# An antibody Fv against an Enterobacter HEAT repeat protein

The target was a HEAT repeat domain-containing protein from Enterobacter, possibly a single domain of it. Its site comprised helical surfaces and the adjoining loops. No binding measurements entered this account; every structure and outcome was predicted.

Target sequence: MEILMEHDVVTRLIELTRKSDNRIAVSAIYALGEGAPTTREVIARLLELTNKADPELAAASASALGRIFRRR

Starting Fv: VH: QVQLVQSGAEVKKPGSSVKVSCKASGGTSNYQLIIWVRQAPGQGLEWMGRILPTLGAANYAQKFQGRVTITADKSTTTAYMELSSLRSEDTAVYYCARDDLYQPDLGIDDWGQGTLVTVSS VL: DIQMTQSPSTLSASVGDRVTITCRASQSISSDLAWYQQKPGKAPKLLIYKASTLQSGVPSRFSGSGSGTEFTLTISSLQPDDFATYYCQQLFYAPETFGQGTKLEIK

Folding the sequences together gives this model.
């Protein structure tokens, strides 16, 4: 049985990626990569961060995108 | 307006491979996934896999893991689906489709014309 | 993987009838469901997305409803052009699986 992150948790993590404190934002990005379902919304947010975020957030988001695609 | 144009029909022998192309024109961006779906004669639609061309990252349905490879060439805006170790059960029309994640709530509205692959001895 | 089960597999109806096709997901997919119409020899055509939103250019006799695990496509007054096979697809996460299809035959 595959257990994925609850929708409310995913929504909250996406909100945290918008925080100005990079420690919070990066942690949320990595959490999405580790446990979020591979929804189009999650992929879209991570893509946005790779294109518009500072280098630290962009690198974290690229890593999270790669991780999500390796998961089913 | 986005158009997806696929390569032409192919006839293949069992055990060989096929590589179908899907060229996107107009409106392409870093937010697009290319999805591959097949349909055997008289059968339903079967999701095979997808690729995010900006990263070259692909994932596949478990049924095709190990036999399918989806790739993309950003310079030509073309995605490819290669299916190996072909069997007669792989005879199908193969479609590509575009998923535009800039508007992730939308359904899949842009489809290629389909490519018939026939596997026969 | 999320399994999508459509019912019925085949449906015969007359012009003017109200037709309902159902789709059940093996787990909650929120409202991330699309409906497609496919005619022989052609790619699928999107009718409805996000369970209930009608795609531009699709006749208003088509409607969708449901959330979670149970979804319906309704054609309020069947027309000759509606002869086709209908598919649901979950777009919640990959693999973005389709239902097995419902063939709508018009007498």
């Amino acid at each position: 049985m595959e257990i994925l992150m609850e929708h409310d948790v995913v929504t909250r993590l996406i909100e945290l990626t918008r925080k100005s404190d990079n420690r919070i934002a990066v942690s949320a990005i990595y959490a999405l990569g580790e446990g979020a379902p591979t929804t189009r919304e999650v992929i879209a947010r991570l893509l946005e961060l790779t294109n518009k975020a500072d280098p630290e957030l962009a690198a974290a988001s690229a890593s999270a995108l790669g991780r999500i695609f390796r998961r089913r | 307006q986005v158009q997806l144009v696929q390569s032409g029909a192919e006839v293949k022998k069992p055990g060989s491979s096929v590589k179908v192309s899907c060229k996107a024109s107009g409106g392409t961006s870093n937010y697009q996934l290319i999805i591959w779906v097949r349909q055997a004669p008289g059968q339903g639609l079967e999701w095979m896999g997808r690729i995010l061309p900006t990263l070259g990252a692909a994932n596949y349905a478990q049924k095709f893991q190990g036999r399918v490879t989806i790739t993309a060439d950003k310079s030509t805006t073309t995605a490819y689906m290669e299916l190996s170790s072909l069997r007669s059960e792989d005879t199908a029309v193969y479609y590509c489709a575009r998923d535009d994640l800039y508007q992730p709530d939308l359904g899949i509205d842009d489809w290629g014309q389909g490519t018939l692959v026939t596997v026969s001895s | 993987d999320i399994q999508m089960t459509q019912s019925p597999s085949t449906l015969s109806a007359s012009v003017g009838d109200r037709v309902t096709i159902t789709c059940r997901a093996s787990q909650s997919i929120s409202s991330d469901l699309a409906w497609y119409q496919q005619k022989p020899g052609k790619a699928p055509k999107l009718l409805i997305y996000k369970a209930s939103t009608l795609q531009s250019g699709v006749p208003s006799r088509f409607s969708g409803s449901g959330s979670g695990t149970e979804f319906t496509l309704t054609i309020s007054s069947l027309q000759p052009d509606d002869f086709a096979t209908y598919y649901c697809q979950q777009l919640f996460y990959a693999p973005e699986t389709f239902g097995q299809g419902t063939k709508l035959e018009i007498k």

Residues were numbered sequentially along each chain, without an antibody numbering scheme. At the start, the binder's CDR-H2 lay against a hydrophobic patch formed by target L47, L65 and F69. CDR-H3 gathered around target R40, which made a salt bridge with heavy-chain D99, while CDR-L3 reached target L4 and P37.

## CDR-L3 and CDR-H2

In the first step, light-chain Y93->N appeared to leave the modelled binder better at binding the target. The tyrosine had rested against target L4 and P37. Asparagine kept those contacts and added hydrogen bonds to target E2 and T38, including the T38 backbone, while neighbouring light-chain F92 gained contact with target L4. A short amide probably suited the polar groups of this loop better than a bulky ring. This variant became the working design.

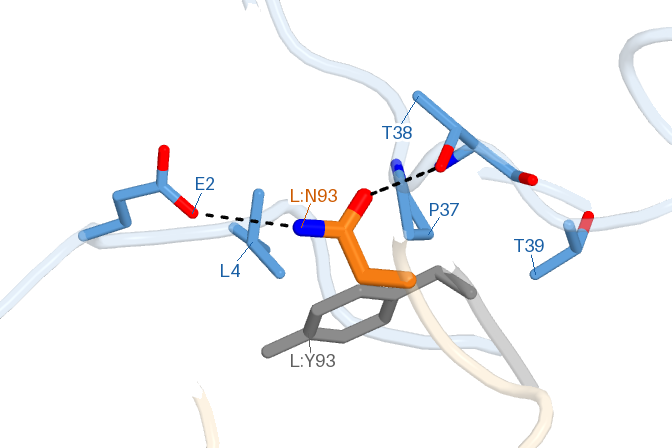
Light-chain Y93->N near target E2, L4, P37 and T38, with the old side chain gray, the new one orange and target residues blue. Here and below, any dashes link polar atoms that lie close in one sampled model; the text follows the consensus of the predictions, so the two can differ.

The heavy-chain L52->F / light-chain F92->L form was predicted to perform worse than the working design and was dropped. Heavy-chain L52 had lain against target L47 and F69, and light-chain F92 against target L4 and P37. The variant could not be placed reliably, so neither crowding by the new ring nor loss of the old one could be established as the cause.

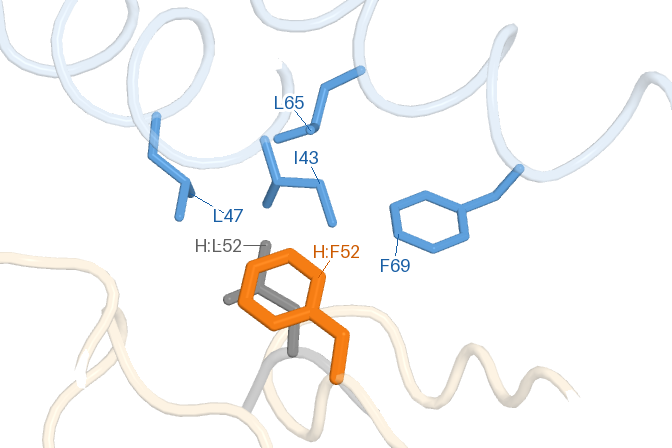
Heavy-chain L52->F with target I43, L47, L65 and F69.

Given heavy-chain A57->M / heavy-chain N59->V / light-chain F92->L, the binder was expected to bind far worse, and the swaps were discarded. Both heavy-chain positions had touched target F69, but no trustworthy arrangement emerged to show their new contacts. Light-chain F92->L had now featured in two losses, which cast suspicion on it without isolating it.

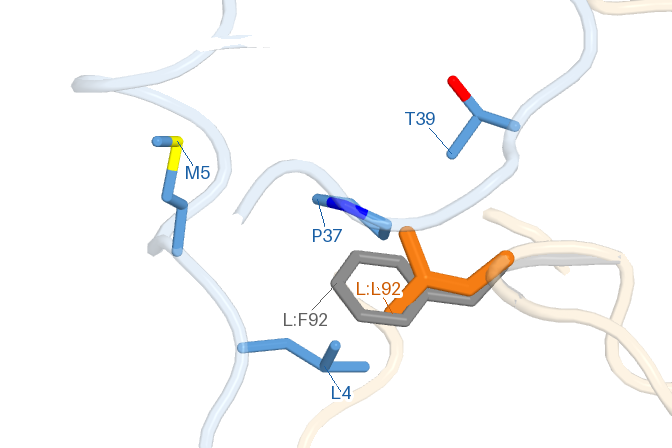
Light-chain F92->L, with the variant laid onto the earlier design's pose, near target L4, M5, P37 and T39.

Relative to the working design, heavy-chain T54->V / light-chain L91->A / light-chain N93->Q hardly altered the predicted association and was not kept. Valine settled against target L47, which threonine had only grazed, whereas alanine gave up the leucine's contact with target R40. Glutamine still bonded to the backbone of target T38, suggesting that either amide could serve there, although gains and losses may have cancelled.

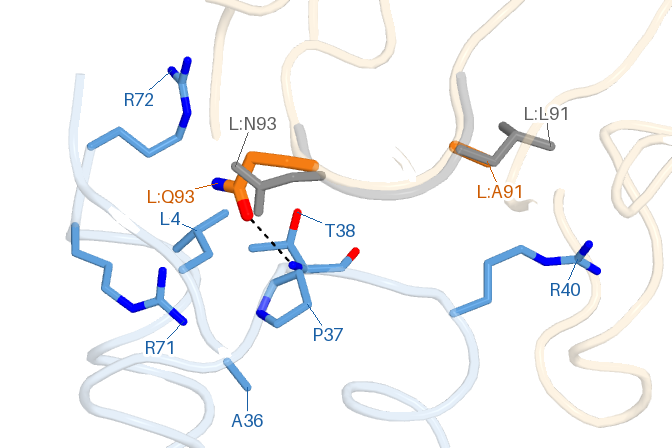
Light-chain N93->Q / L91->A near target L4, P37, T38 and R40.

With heavy-chain T54->E / A57->V, the binder ranked alongside the working design in predicted binding, so neither swap was retained. Glutamate leaned on target L47, presumably through the nonpolar part of its side chain. Valine met target F69 as alanine had, and its extra bulk found no new partner.

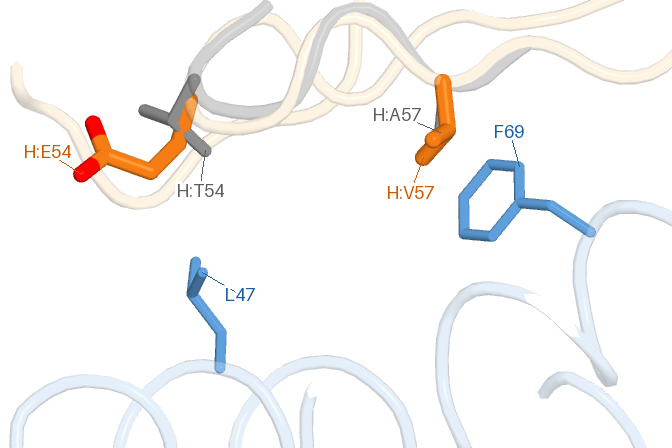
Heavy-chain A57->V / T54->E beside target L47 and F69.

In the model, heavy-chain N59->T appeared to make the binder worse at binding, and it was set aside. Asparagine had rested on target F69, but threonine only brushed F69 and T38. The binder shifted, and heavy-chain P104 lost its packing against target R40 and E41. The shorter, branched side chain probably lacked the reach to hold this edge in place.

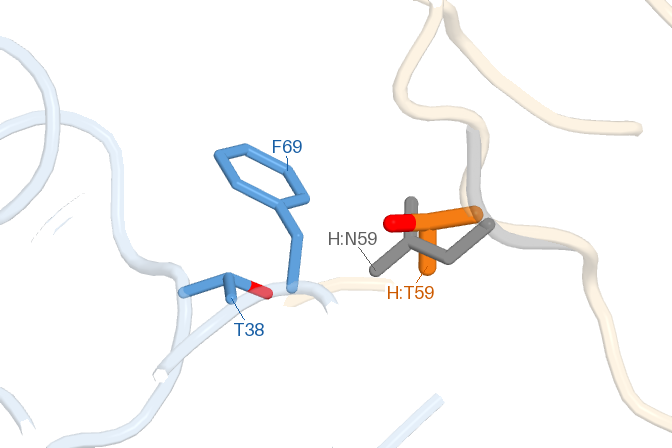
Heavy-chain N59->T, with the old binder laid onto the new pose, near target T38 and F69.

## CDR-L1 and the hydrophobic patch

Against the target, the heavy-chain A57->L / light-chain D32->Y form was computed to perform far better, and it became the working design. Leucine reached target L65 as well as F69, covering more of the patch. The aspartate had scarcely met target T39, whereas tyrosine lay against target H7, T39 and E41 and hydrogen-bonded to E41. Removing a negative charge near that glutamate may also have helped.

Around target R40, a salt bridge from light-chain E96 appeared, while backbone hydrogen bonds from heavy-chain P104 and L106 disappeared. Both swaps plausibly filled unused space, but their shares of the gain could not be separated.

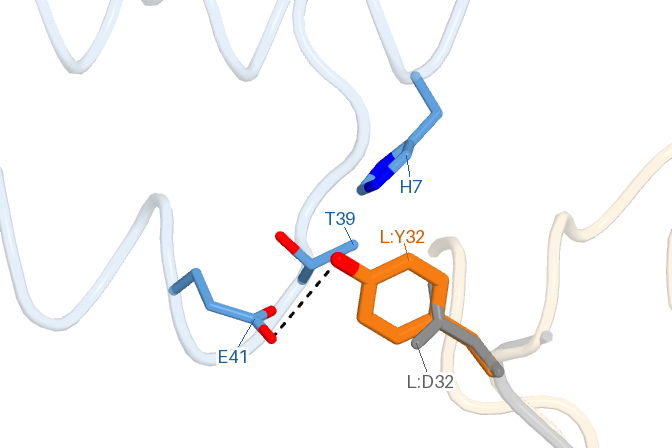
Light-chain D32->Y with target H7, T39 and E41.

On receiving heavy-chain L52->R / L55->V / L57->F, the binder was predicted to bind far worse, so the leucines stayed. Heavy-chain L52 and L57 had together covered target L47, L65 and F69, with heavy-chain L55 just skimming L65. No dependable pose was found. Burying a charge in this greasy patch was a plausible penalty, though the other swaps could have contributed.

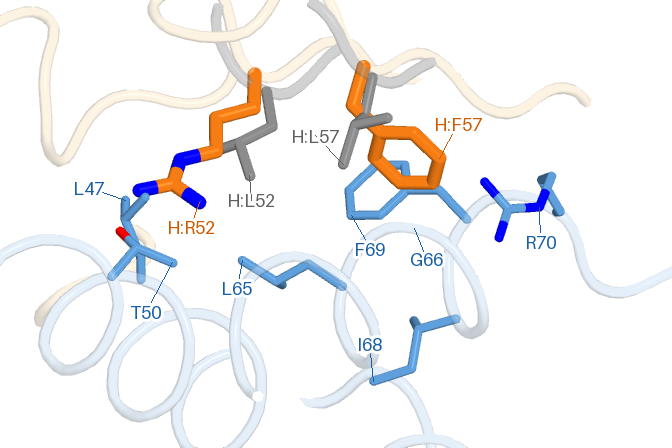
Heavy-chain L52->R / L57->F, with the variant laid onto the earlier design's pose, near target L47, L65 and F69.

Light-chain I29->V left the computed association essentially unchanged and was not adopted at this step. Neither side chain made lasting contact with the target, consistent with little effect from trimming one carbon.

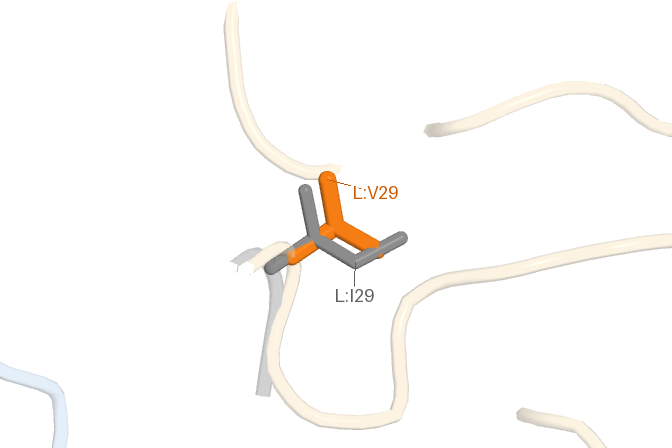
Light-chain I29->V, with no target residue close enough to be drawn.

With heavy-chain R50->F / light-chain L91->P, the variant ranked far below the working design as a predicted binder and was rejected. Arginine had hydrogen-bonded to target T38, despite sitting near the like charge of target R40. Phenylalanine traded that bond for packing against target T38, I43 and F69, and proline pressed on R40, which leucine had touched only lightly.

Elsewhere, light-chain Y32 lost its packing with target T39 and E41, as did light-chain F92 with target P37. The missing hydrogen bond, or a CDR-L3 distorted by proline, may have outweighed the new contacts.

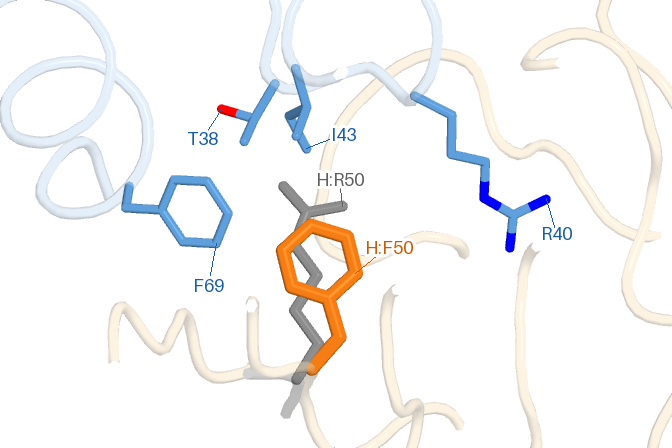
Heavy-chain R50->F among target T38, R40, I43 and F69.

## CDR-H3 and the rim of the site

Heavy-chain Y102->R appeared to leave modelled binding no better or worse, and the tyrosine stayed. Although this position lay in CDR-H3, neither residue engaged the target steadily, so the added charge had no evident partner there.

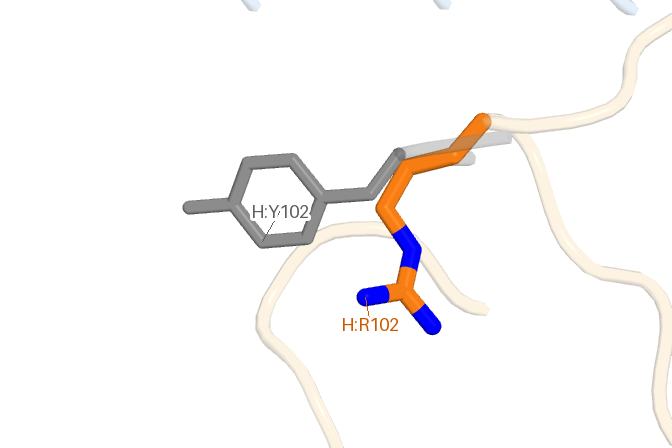
Heavy-chain Y102->R, with no target residue near enough to be shown.

The heavy-chain Y31->E / heavy-chain T54->A / light-chain F92->Y form performed on a par with the working design in the prediction and was not carried forward. Heavy-chain Y31 had contacted target L47 and E48 and hydrogen-bonded to N51, while glutamate merely grazed L47. Alanine preserved the threonine's contact with target L47. The new light-chain tyrosine kept the phenylalanine's contacts and added bonds to the target backbone at M5, H7 and T39. A gain on one rim may have offset a loss on the other.

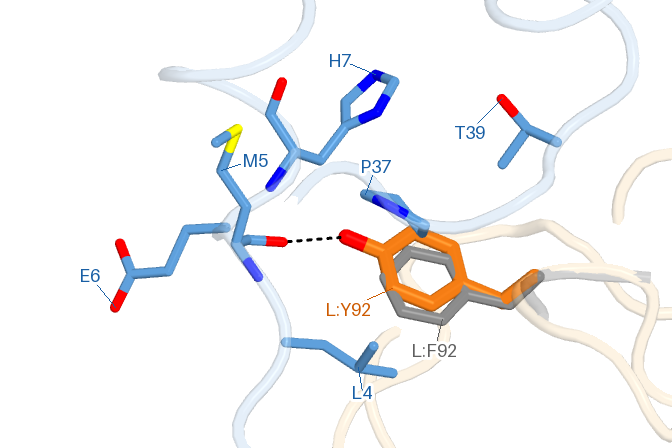
Light-chain F92->Y beside target L4, M5, H7, P37 and T39.

Given heavy-chain L106->S / heavy-chain G107->S / light-chain I29->V, the binder was expected to bind better, and all three swaps entered the working design. None of the old residues had held a steady target contact. Now the backbones of heavy-chain S106, D100 and Q103 hydrogen-bonded to target R40, and heavy-chain S107 brushed it.

Light-chain V29 remained out of contact and had been neutral alone, which pointed to the serines. They probably favored a loop shape that offered backbone carbonyls to the arginine.

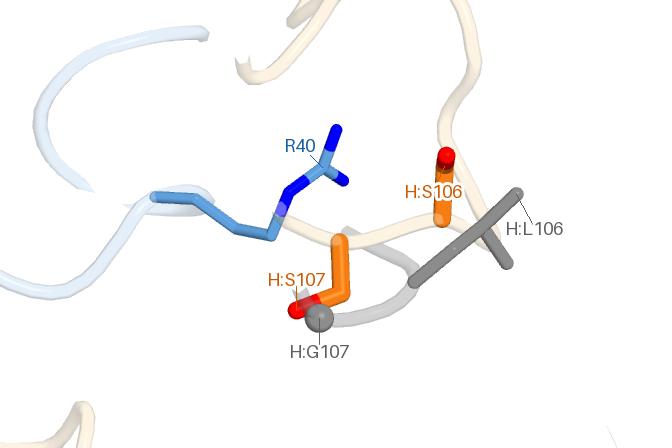
Heavy-chain L106->S / G107->S with target R40.

## The loops flanking CDR-H3

Relative to the working design, light-chain Y32->F did not appreciably alter the predicted association, and tyrosine was retained. Phenylalanine lost the hydrogen bond to target E41 but still lay against H7, T39 and E41. The ring therefore seemed to matter more than its hydroxyl.

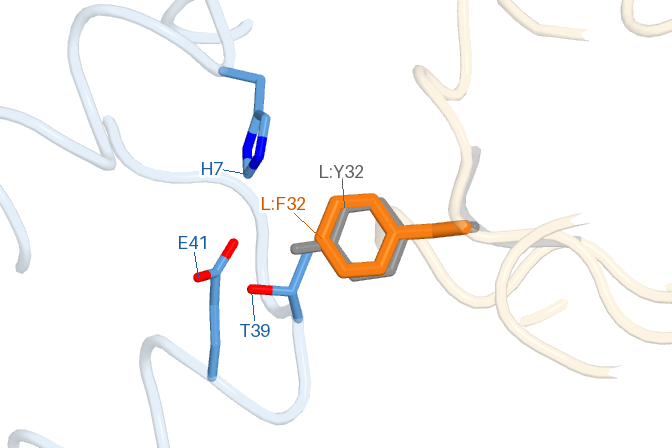
Light-chain Y32->F with target H7, T39 and E41.

With heavy-chain L52->P / light-chain S30->I / light-chain E96->Q, computed binding fell far below that of the working design, which stood unchanged. Leucine had spanned target I43, L47, L65 and F69, but proline reached only F69. Isoleucine made firmer contact with target H7, and light-chain position 96 stayed marginal. The binder shifted, and heavy-chain Y31 lost its hold on target L47, E48 and N51. Uncovering the hydrophobic patch was a likely cause, though the proline was never tested alone.

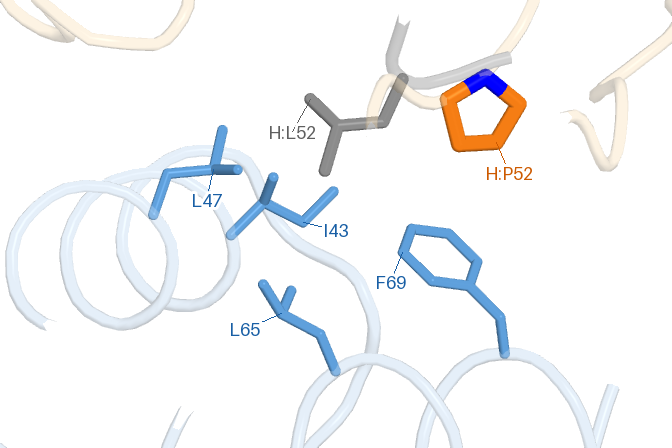
Heavy-chain L52->P with target I43, L47, L65 and F69.

In the model, heavy-chain N30->I seemed to make binding neither better nor worse, and it was not kept. Asparagine had skimmed target L47, and isoleucine did little more at target L47 and N51. Heavy-chain Y31 lost its hydrogen bond to target N51, suggesting that this bond contributed little.

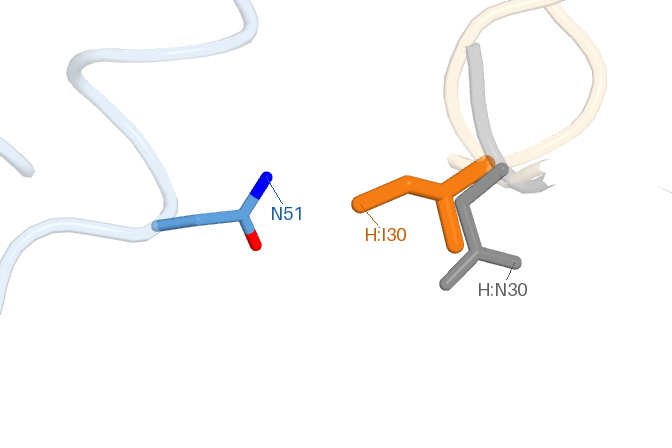
Heavy-chain N30->I near target N51.

## The whole interface

The best design came from step 13 and was predicted to bind far better than the start. It carried heavy-chain A57->L / L106->S / G107->S and light-chain I29->V / D32->Y / Y93->N.

Final Fv: VH: QVQLVQSGAEVKKPGSSVKVSCKASGGTSNYQLIIWVRQAPGQGLEWMGRILPTLGLANYAQKFQGRVTITADKSTTTAYMELSSLRSEDTAVYYCARDDLYQPDSSIDDWGQGTLVTVSS VL: DIQMTQSPSTLSASVGDRVTITCRASQSVSSYLAWYQQKPGKAPKLLIYKASTLQSGVPSRFSGSGSGTEFTLTISSLQPDDFATYYCQQLFNAPETFGQGTKLEIK

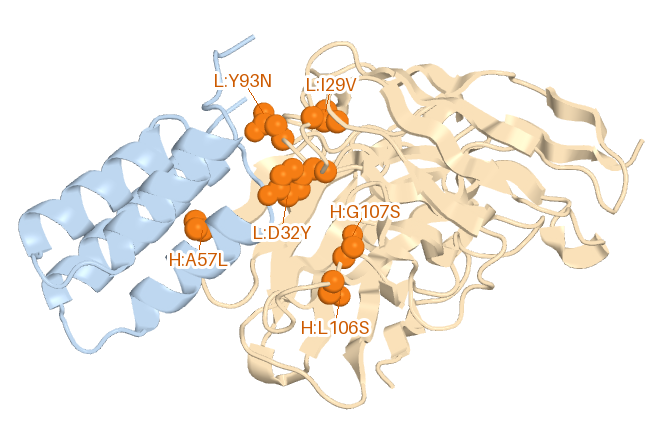
The whole final complex, with the target pale blue, the binder pale orange and side chains that differ from the start as orange spheres.

The predictions favored leucines at heavy-chain 52 and 57 over the target's hydrophobic patch, with heavy-chain N59 beside target F69. For target R40, they favored a salt bridge from heavy-chain D99 and a cradle of CDR-H3 backbone, seen with serines at 106 and 107. Around target T38 to E41, the preferred designs had an aromatic ring at light-chain 32 and 92, an amide at light-chain 93, and heavy-chain R50 as a hydrogen-bond donor.

Heavy-chain 30, 54 and 102 tolerated the swaps tried. The predictions argued against threonine at heavy-chain 59 and, on the evidence of combined swaps only, against replacing heavy-chain L52 or R50, or placing proline at light-chain 91 or leucine at light-chain 92.